# Recognition of ThiS by a minibinder

ThiS is a small bacterial sulfur-carrier protein of thiamine biosynthesis. The site considered here combined its glycine-rich C-terminal strand with a neighbouring surface of sheet, loop and short helix, where hydrophobic side chains lay among arginines and glutamates.

Target sequence: MQIQLNGHTTTVETGSTVLDLLARLDLTGKRVAVEINRQIVPRSQHANHTVQENDVVEVVVAVGGG

Starting binder, 81 residues: PIIMEFEAYEVQILFDEGKGTAKAEIYDENGNLLKTFDDIKVDEVKTYTLPDGKDSKLTVVVTTDEPGEYYFAFLPRRRPQ

All structures and binding effects described here were predicted by computation, and none was measured. Each candidate was made from the best design so far, the incumbent, and compared with it.

## The surface around target Ile40

The first candidate carried L75V, in binder strand 6, where leucine had rested against target Glu35 and Val60. It came out ahead in the prediction and became the incumbent. Valine met target Ile40, while binder Gln12 gained a hydrogen bond to that residue's backbone and binder Asp43 bonded to the backbone of target Arg43 and Ser44. The smaller side chain probably let the surfaces settle closer.

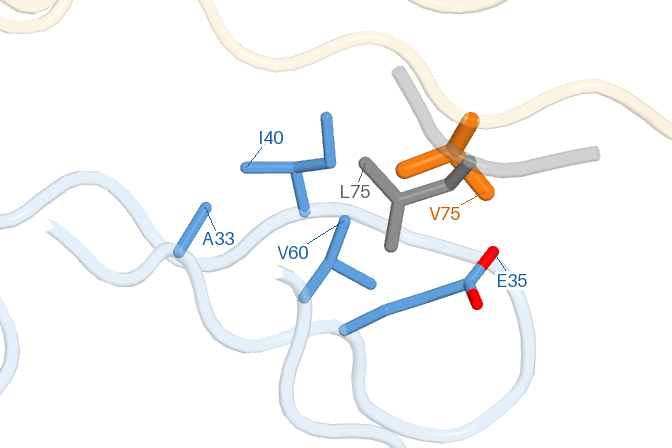
L75V, with the old side chain in gray, the new one in orange, and target Ala33, Glu35, Ile40 and Val60 in blue. In every panel, a dashed line is a polar contact in that particular model; a bond that most other predictions lack is treated as absent in the text.

L14Y replaced a strand 1 leucine that touched target Ile40. The prediction put this candidate ahead, and the edit was kept. Tyrosine retained that contact, reached target Pro42 and hydrogen-bonded to the backbone of target Arg43, suggesting that a ring with a polar tip suited this border between hydrophobic surface and exposed backbone.

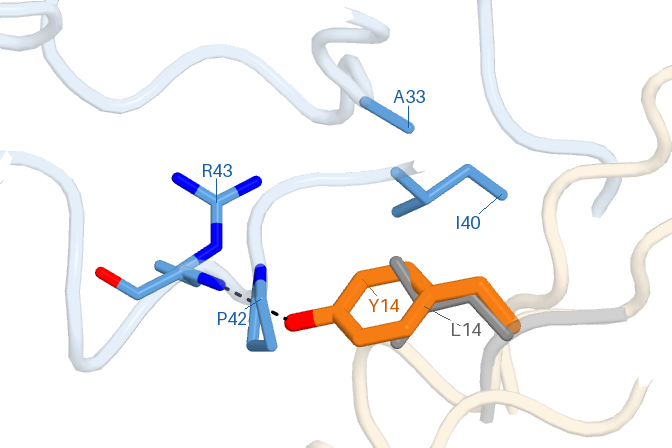
L14Y beside target Ala33, Ile40, Pro42 and Arg43.

Q12R+Y14V+D43E changed that tyrosine along with binder Gln12, which bonded to target Glu35 and the backbone of Arg38 and Ile40, and binder Asp43 in strand 4, which held target Arg43 and Ser44. The candidate came out far behind in the prediction. It could not be placed reliably on the target. Disrupted hydrogen bonding was a plausible cause, though no single edit could be blamed.

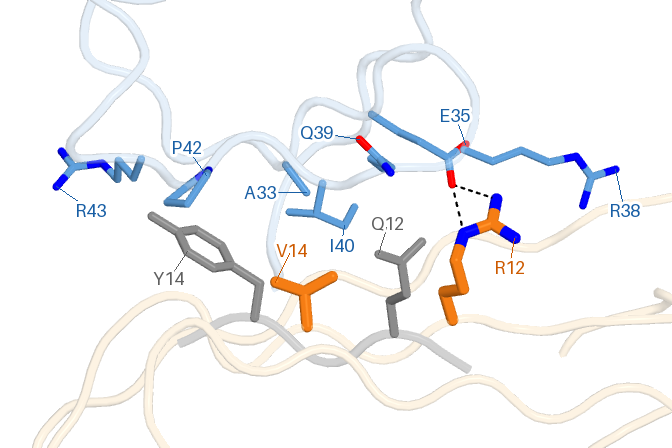
Q12R+Y14V among target residues including Glu35, Arg38, Ile40, Pro42 and Arg43.

## The target's C-terminal strand

Binder Ile2, in strand 1, lay across target Val63, Gly64 and Gly65. With I2Q, the design fell behind in the prediction. Glutamine touched only Val63, and binder Met4 lost its contact with that valine. A polar amide was presumably a poorer cover for this nonpolar stretch.

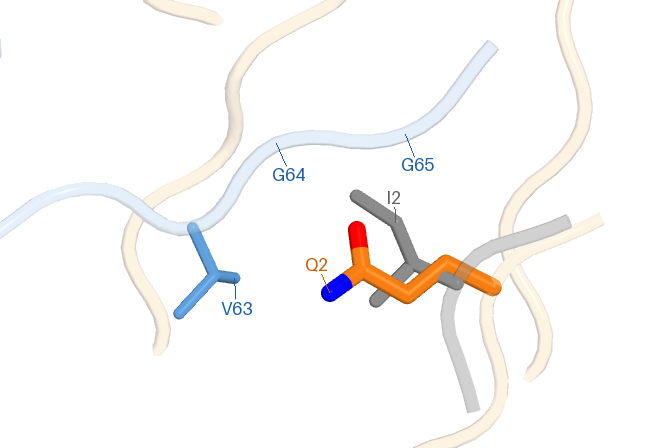
I2Q beside target Val63, Gly64 and Gly65.

G68Y put a ring on a binder loop where glycine had only grazed target Gly65 and Gly66. This candidate came out behind the incumbent in the prediction. Tyrosine engaged those residues no more closely, so the contacts offered little explanation; the loop may have needed glycine's backbone freedom.

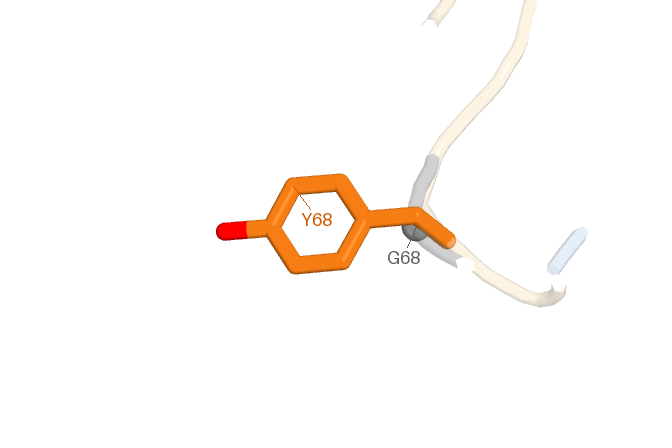
G68Y, with no target residue near enough to be drawn.

## The target's short helix and adjoining sheet

D43W exchanged the binder aspartate that bonded to the backbone of target Arg43 and Ser44, and to the serine's side chain. The prediction left it far behind. No dependable binding arrangement emerged, perhaps because the bulky indole could neither fit there nor accept the carboxylate's hydrogen bonds.

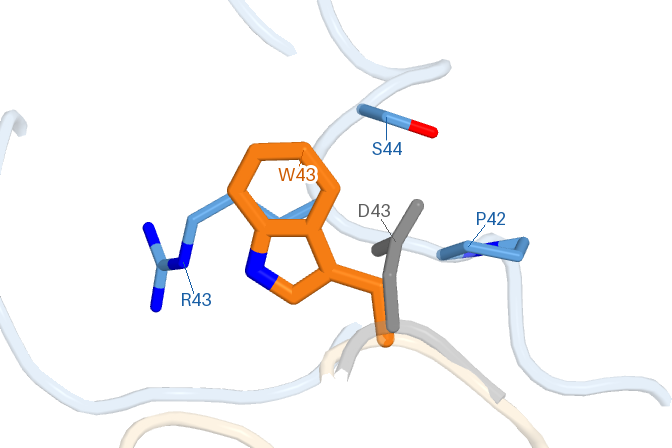
D43W, with the variant laid onto the earlier design's pose, beside target Pro42, Arg43 and Ser44.

V75I added a carbon to the binder valine seated on target Ile40 and Val60. It came out behind in the prediction. Isoleucine touched target Glu58 and Val60 but not Ile40, and binder Gln12 lost its bond to the Ile40 backbone. Like leucine earlier, it seemed too large for close seating, and new salt bridges elsewhere did not compensate.

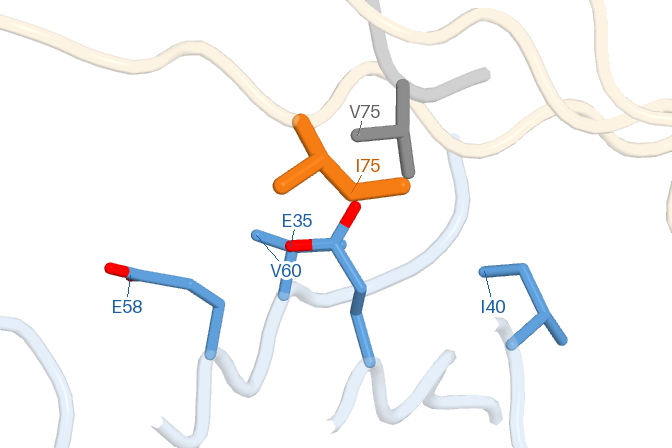
V75I among target Glu35, Ile40, Glu58 and Val60.

D43N kept the shape but removed the charge of the binder aspartate holding target Arg43 and Ser44. In the prediction, this candidate finished far behind. Asparagine made no lasting target contact, and binder Ile2 and Gln12 also lost contacts. The negative charge itself probably mattered, since carboxylates pair well with the exposed backbone NH groups at the start of a helix.

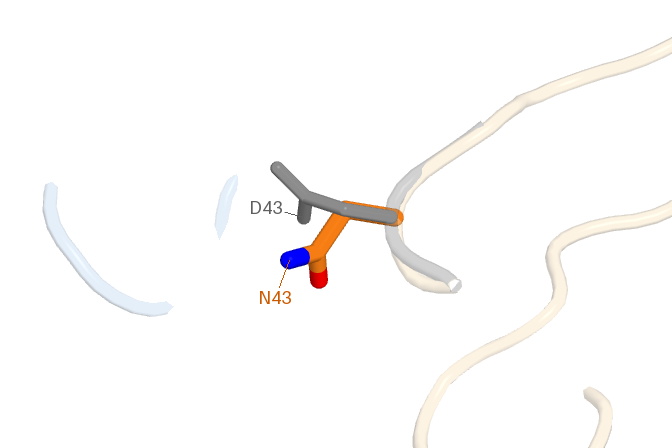
D43N, with the old binder laid onto the new pose and no target residue close enough to be drawn.

## An outlying loop and the central contacts

L50K altered a binder loop leucine that had no stable contact with ThiS. The candidate came out ahead in the prediction and took over as incumbent. Lysine also stayed clear of the target. Binder Arg77 gained a bond to the backbone of target Arg38, but that bond had also appeared with I2Q and G68Y, so the contacts did not explain the gain.

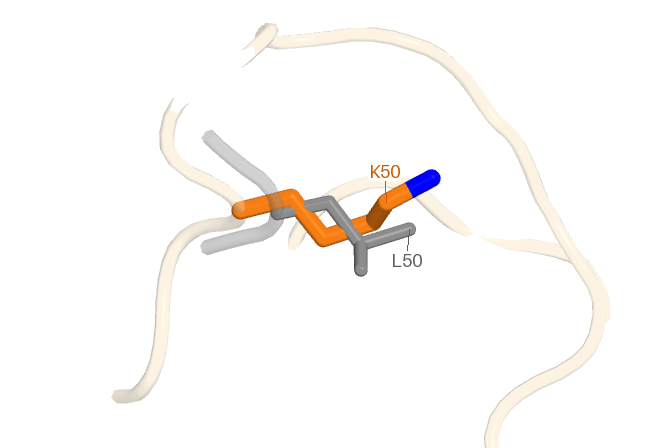
L50K, with no target residue within drawing distance.

Q12F+A73I+V75I enlarged three binder residues: Gln12, bonded to the backbone of target Arg38 and Ile40; Ala73, against target Ala62; and Val75, on target Ile40 and Val60. The combination landed far behind in the prediction. The modelled complex was too uncertain to interpret. Crowding and lost hydrogen bonds were likely causes, although only V75I had been tried alone.

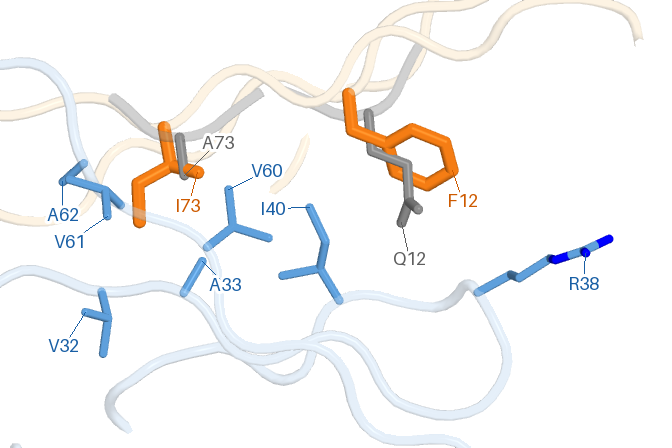
Q12F+A73I near target residues including Arg38, Ile40, Val60 and Ala62.

Y14L restored the original leucine where binder Tyr14 spanned target Ile40, Pro42 and the Arg43 backbone. The reversal came out far behind in the prediction. Leucine kept only the Ile40 contact, supporting the inference that tyrosine's reach and hydroxyl were useful here.

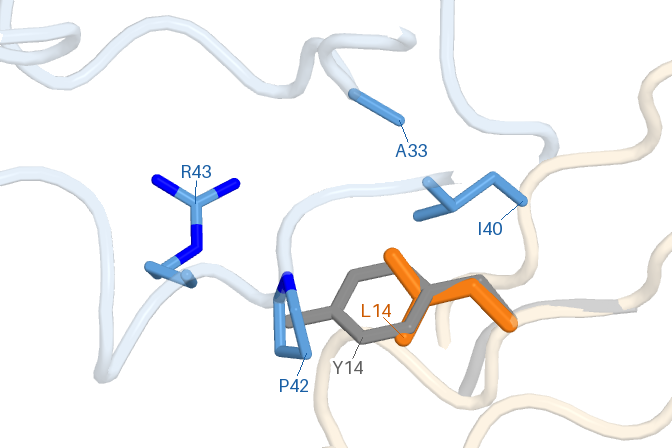
Y14L beside target Ala33, Ile40, Pro42 and Arg43.

## The rim at target Arg31 and Arg43

D16L removed a strand 1 aspartate that formed a salt bridge with target Arg43. The design moved ahead in the prediction, and leucine was carried forward. It lay against target Arg31 and Arg43, while binder Glu17 took up the bridge to Arg43 and binder Tyr14 reached target Ala33. Arginine has a hydrocarbon stem beneath its charged tip, and adjacent leucine and glutamate may have served both parts.

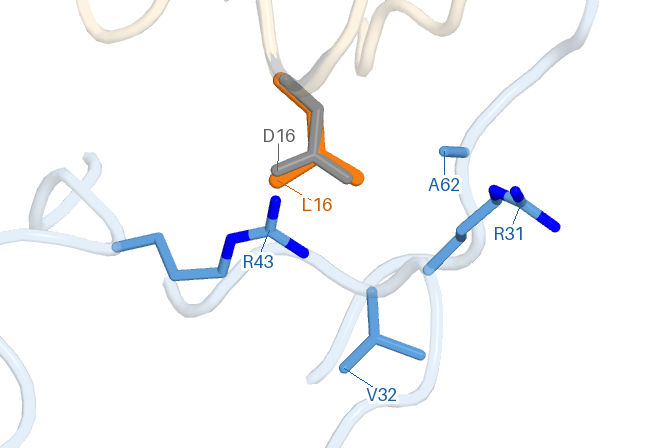
D16L among target Arg31, Val32, Arg43 and Ala62.

E17A then truncated the binder glutamate bridging target Arg31 and Arg43. This candidate came out behind in the prediction. Alanine had no persistent partner, and added packing of binder Leu16 on target Val32 and Ala33 apparently could not replace the charge pairing.

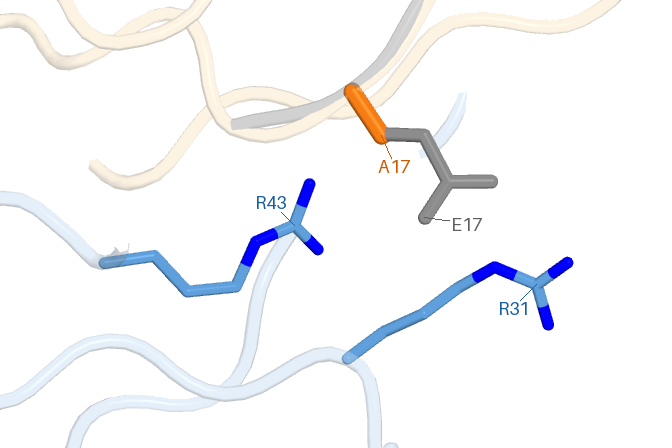
E17A beside target Arg31 and Arg43.

E17H placed histidine at the same arginine-bridging position. It too fell behind in the prediction. Histidine did not hold the target, and binder Leu16 lost target Arg31, which paired with binder Glu69 instead. Together, the alanine and histidine results pointed to a need for negative charge at position 17.

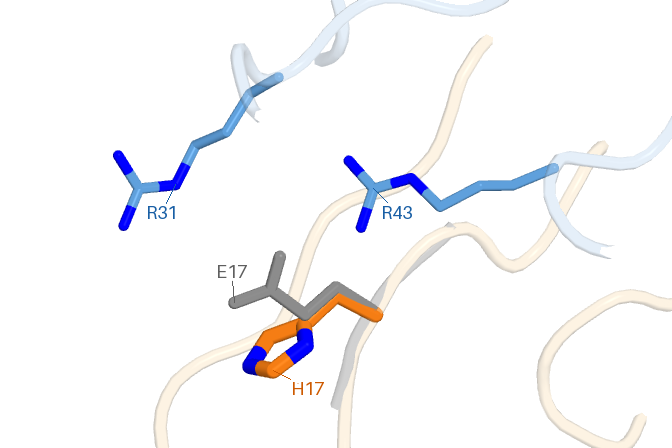
E17H beside target Arg31 and Arg43.

## The periphery of the interface

E69D shortened a binder loop glutamate that only brushed target Gly65 and Gly66. It came out about level in the prediction, and the incumbent stayed. Aspartate made the same marginal contact, so side-chain length seemed to matter little there.

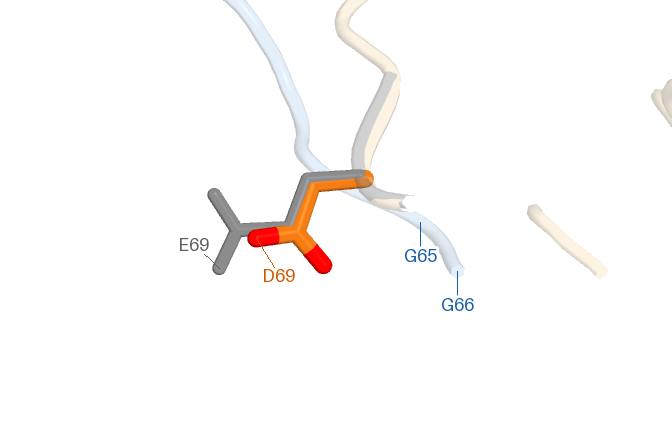
E69D near target Gly65 and Gly66.

E7F+T47K+R78P changed binder residues in strand 1, strand 4 and a loop, respectively, none in sustained contact with ThiS. The prediction placed this candidate ahead, and all three edits were kept. The new residues also stayed off the target, while binder Gln12 gained a hydrogen bond to target Glu35 and binder Arg77 lost its bond to the backbone of target Arg38. The benefit was presumably indirect and could not be assigned to any one edit.

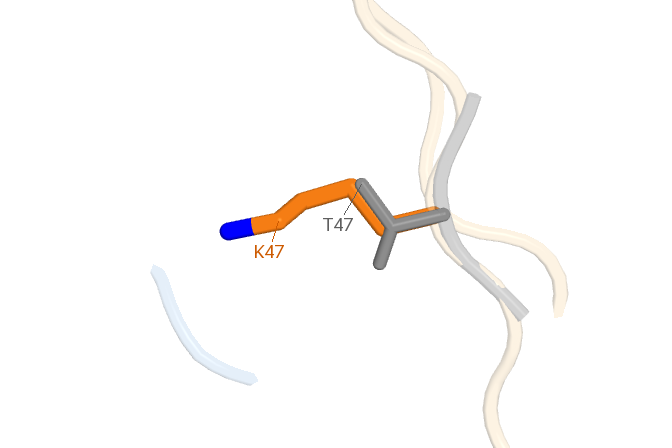
T47K, with no target residue near enough to be drawn.

## The interface as a whole

That candidate was the overall best. It carried E7F+L14Y+D16L+T47K+L50K+L75V+R78P and came out far ahead of the starting design in the prediction, with a confidently modelled interface.

Final binder: PIIMEFFAYEVQIYFLEGKGTAKAEIYDENGNLLKTFDDIKVDEVKKYTKPDGKDSKLTVVVTTDEPGEYYFAFVPRPRPQ

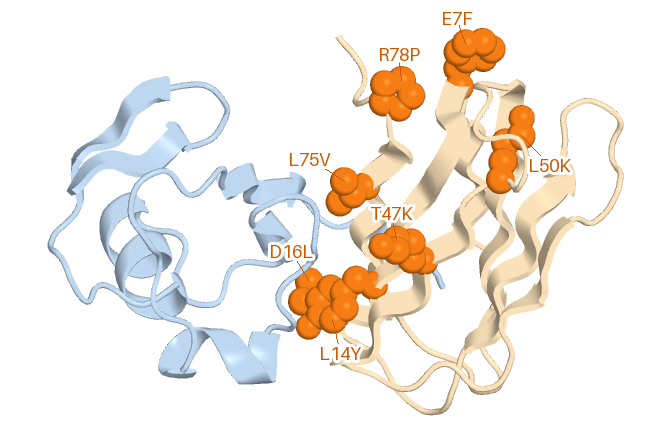
The final complex, with the target in pale blue, the binder in pale orange and side chains that differ from the start as orange spheres.

In both the starting and final models, binder Tyr70 and Phe72 paired backbone to backbone with target Gly65 and Val63. Beside this strand pairing, the predictions favored hydrophobic cover from binder Ile2. Around target Ile40, they favored a compact valine at binder position 75 and a tyrosine at 14 that reached the helix backbone; binder Gln12 supplied further hydrogen bonds but was never edited alone. They also favored aspartate at binder position 43 against the short helix, and leucine at 16 with glutamate at 17 against the target's arginines.

The predictions disfavored extra bulk at binder positions 68 and 75, a polar amide at 2, leucine at 14, and loss of the carboxylate at 17 or, above all, at 43, where even the similarly shaped asparagine was a poor substitute.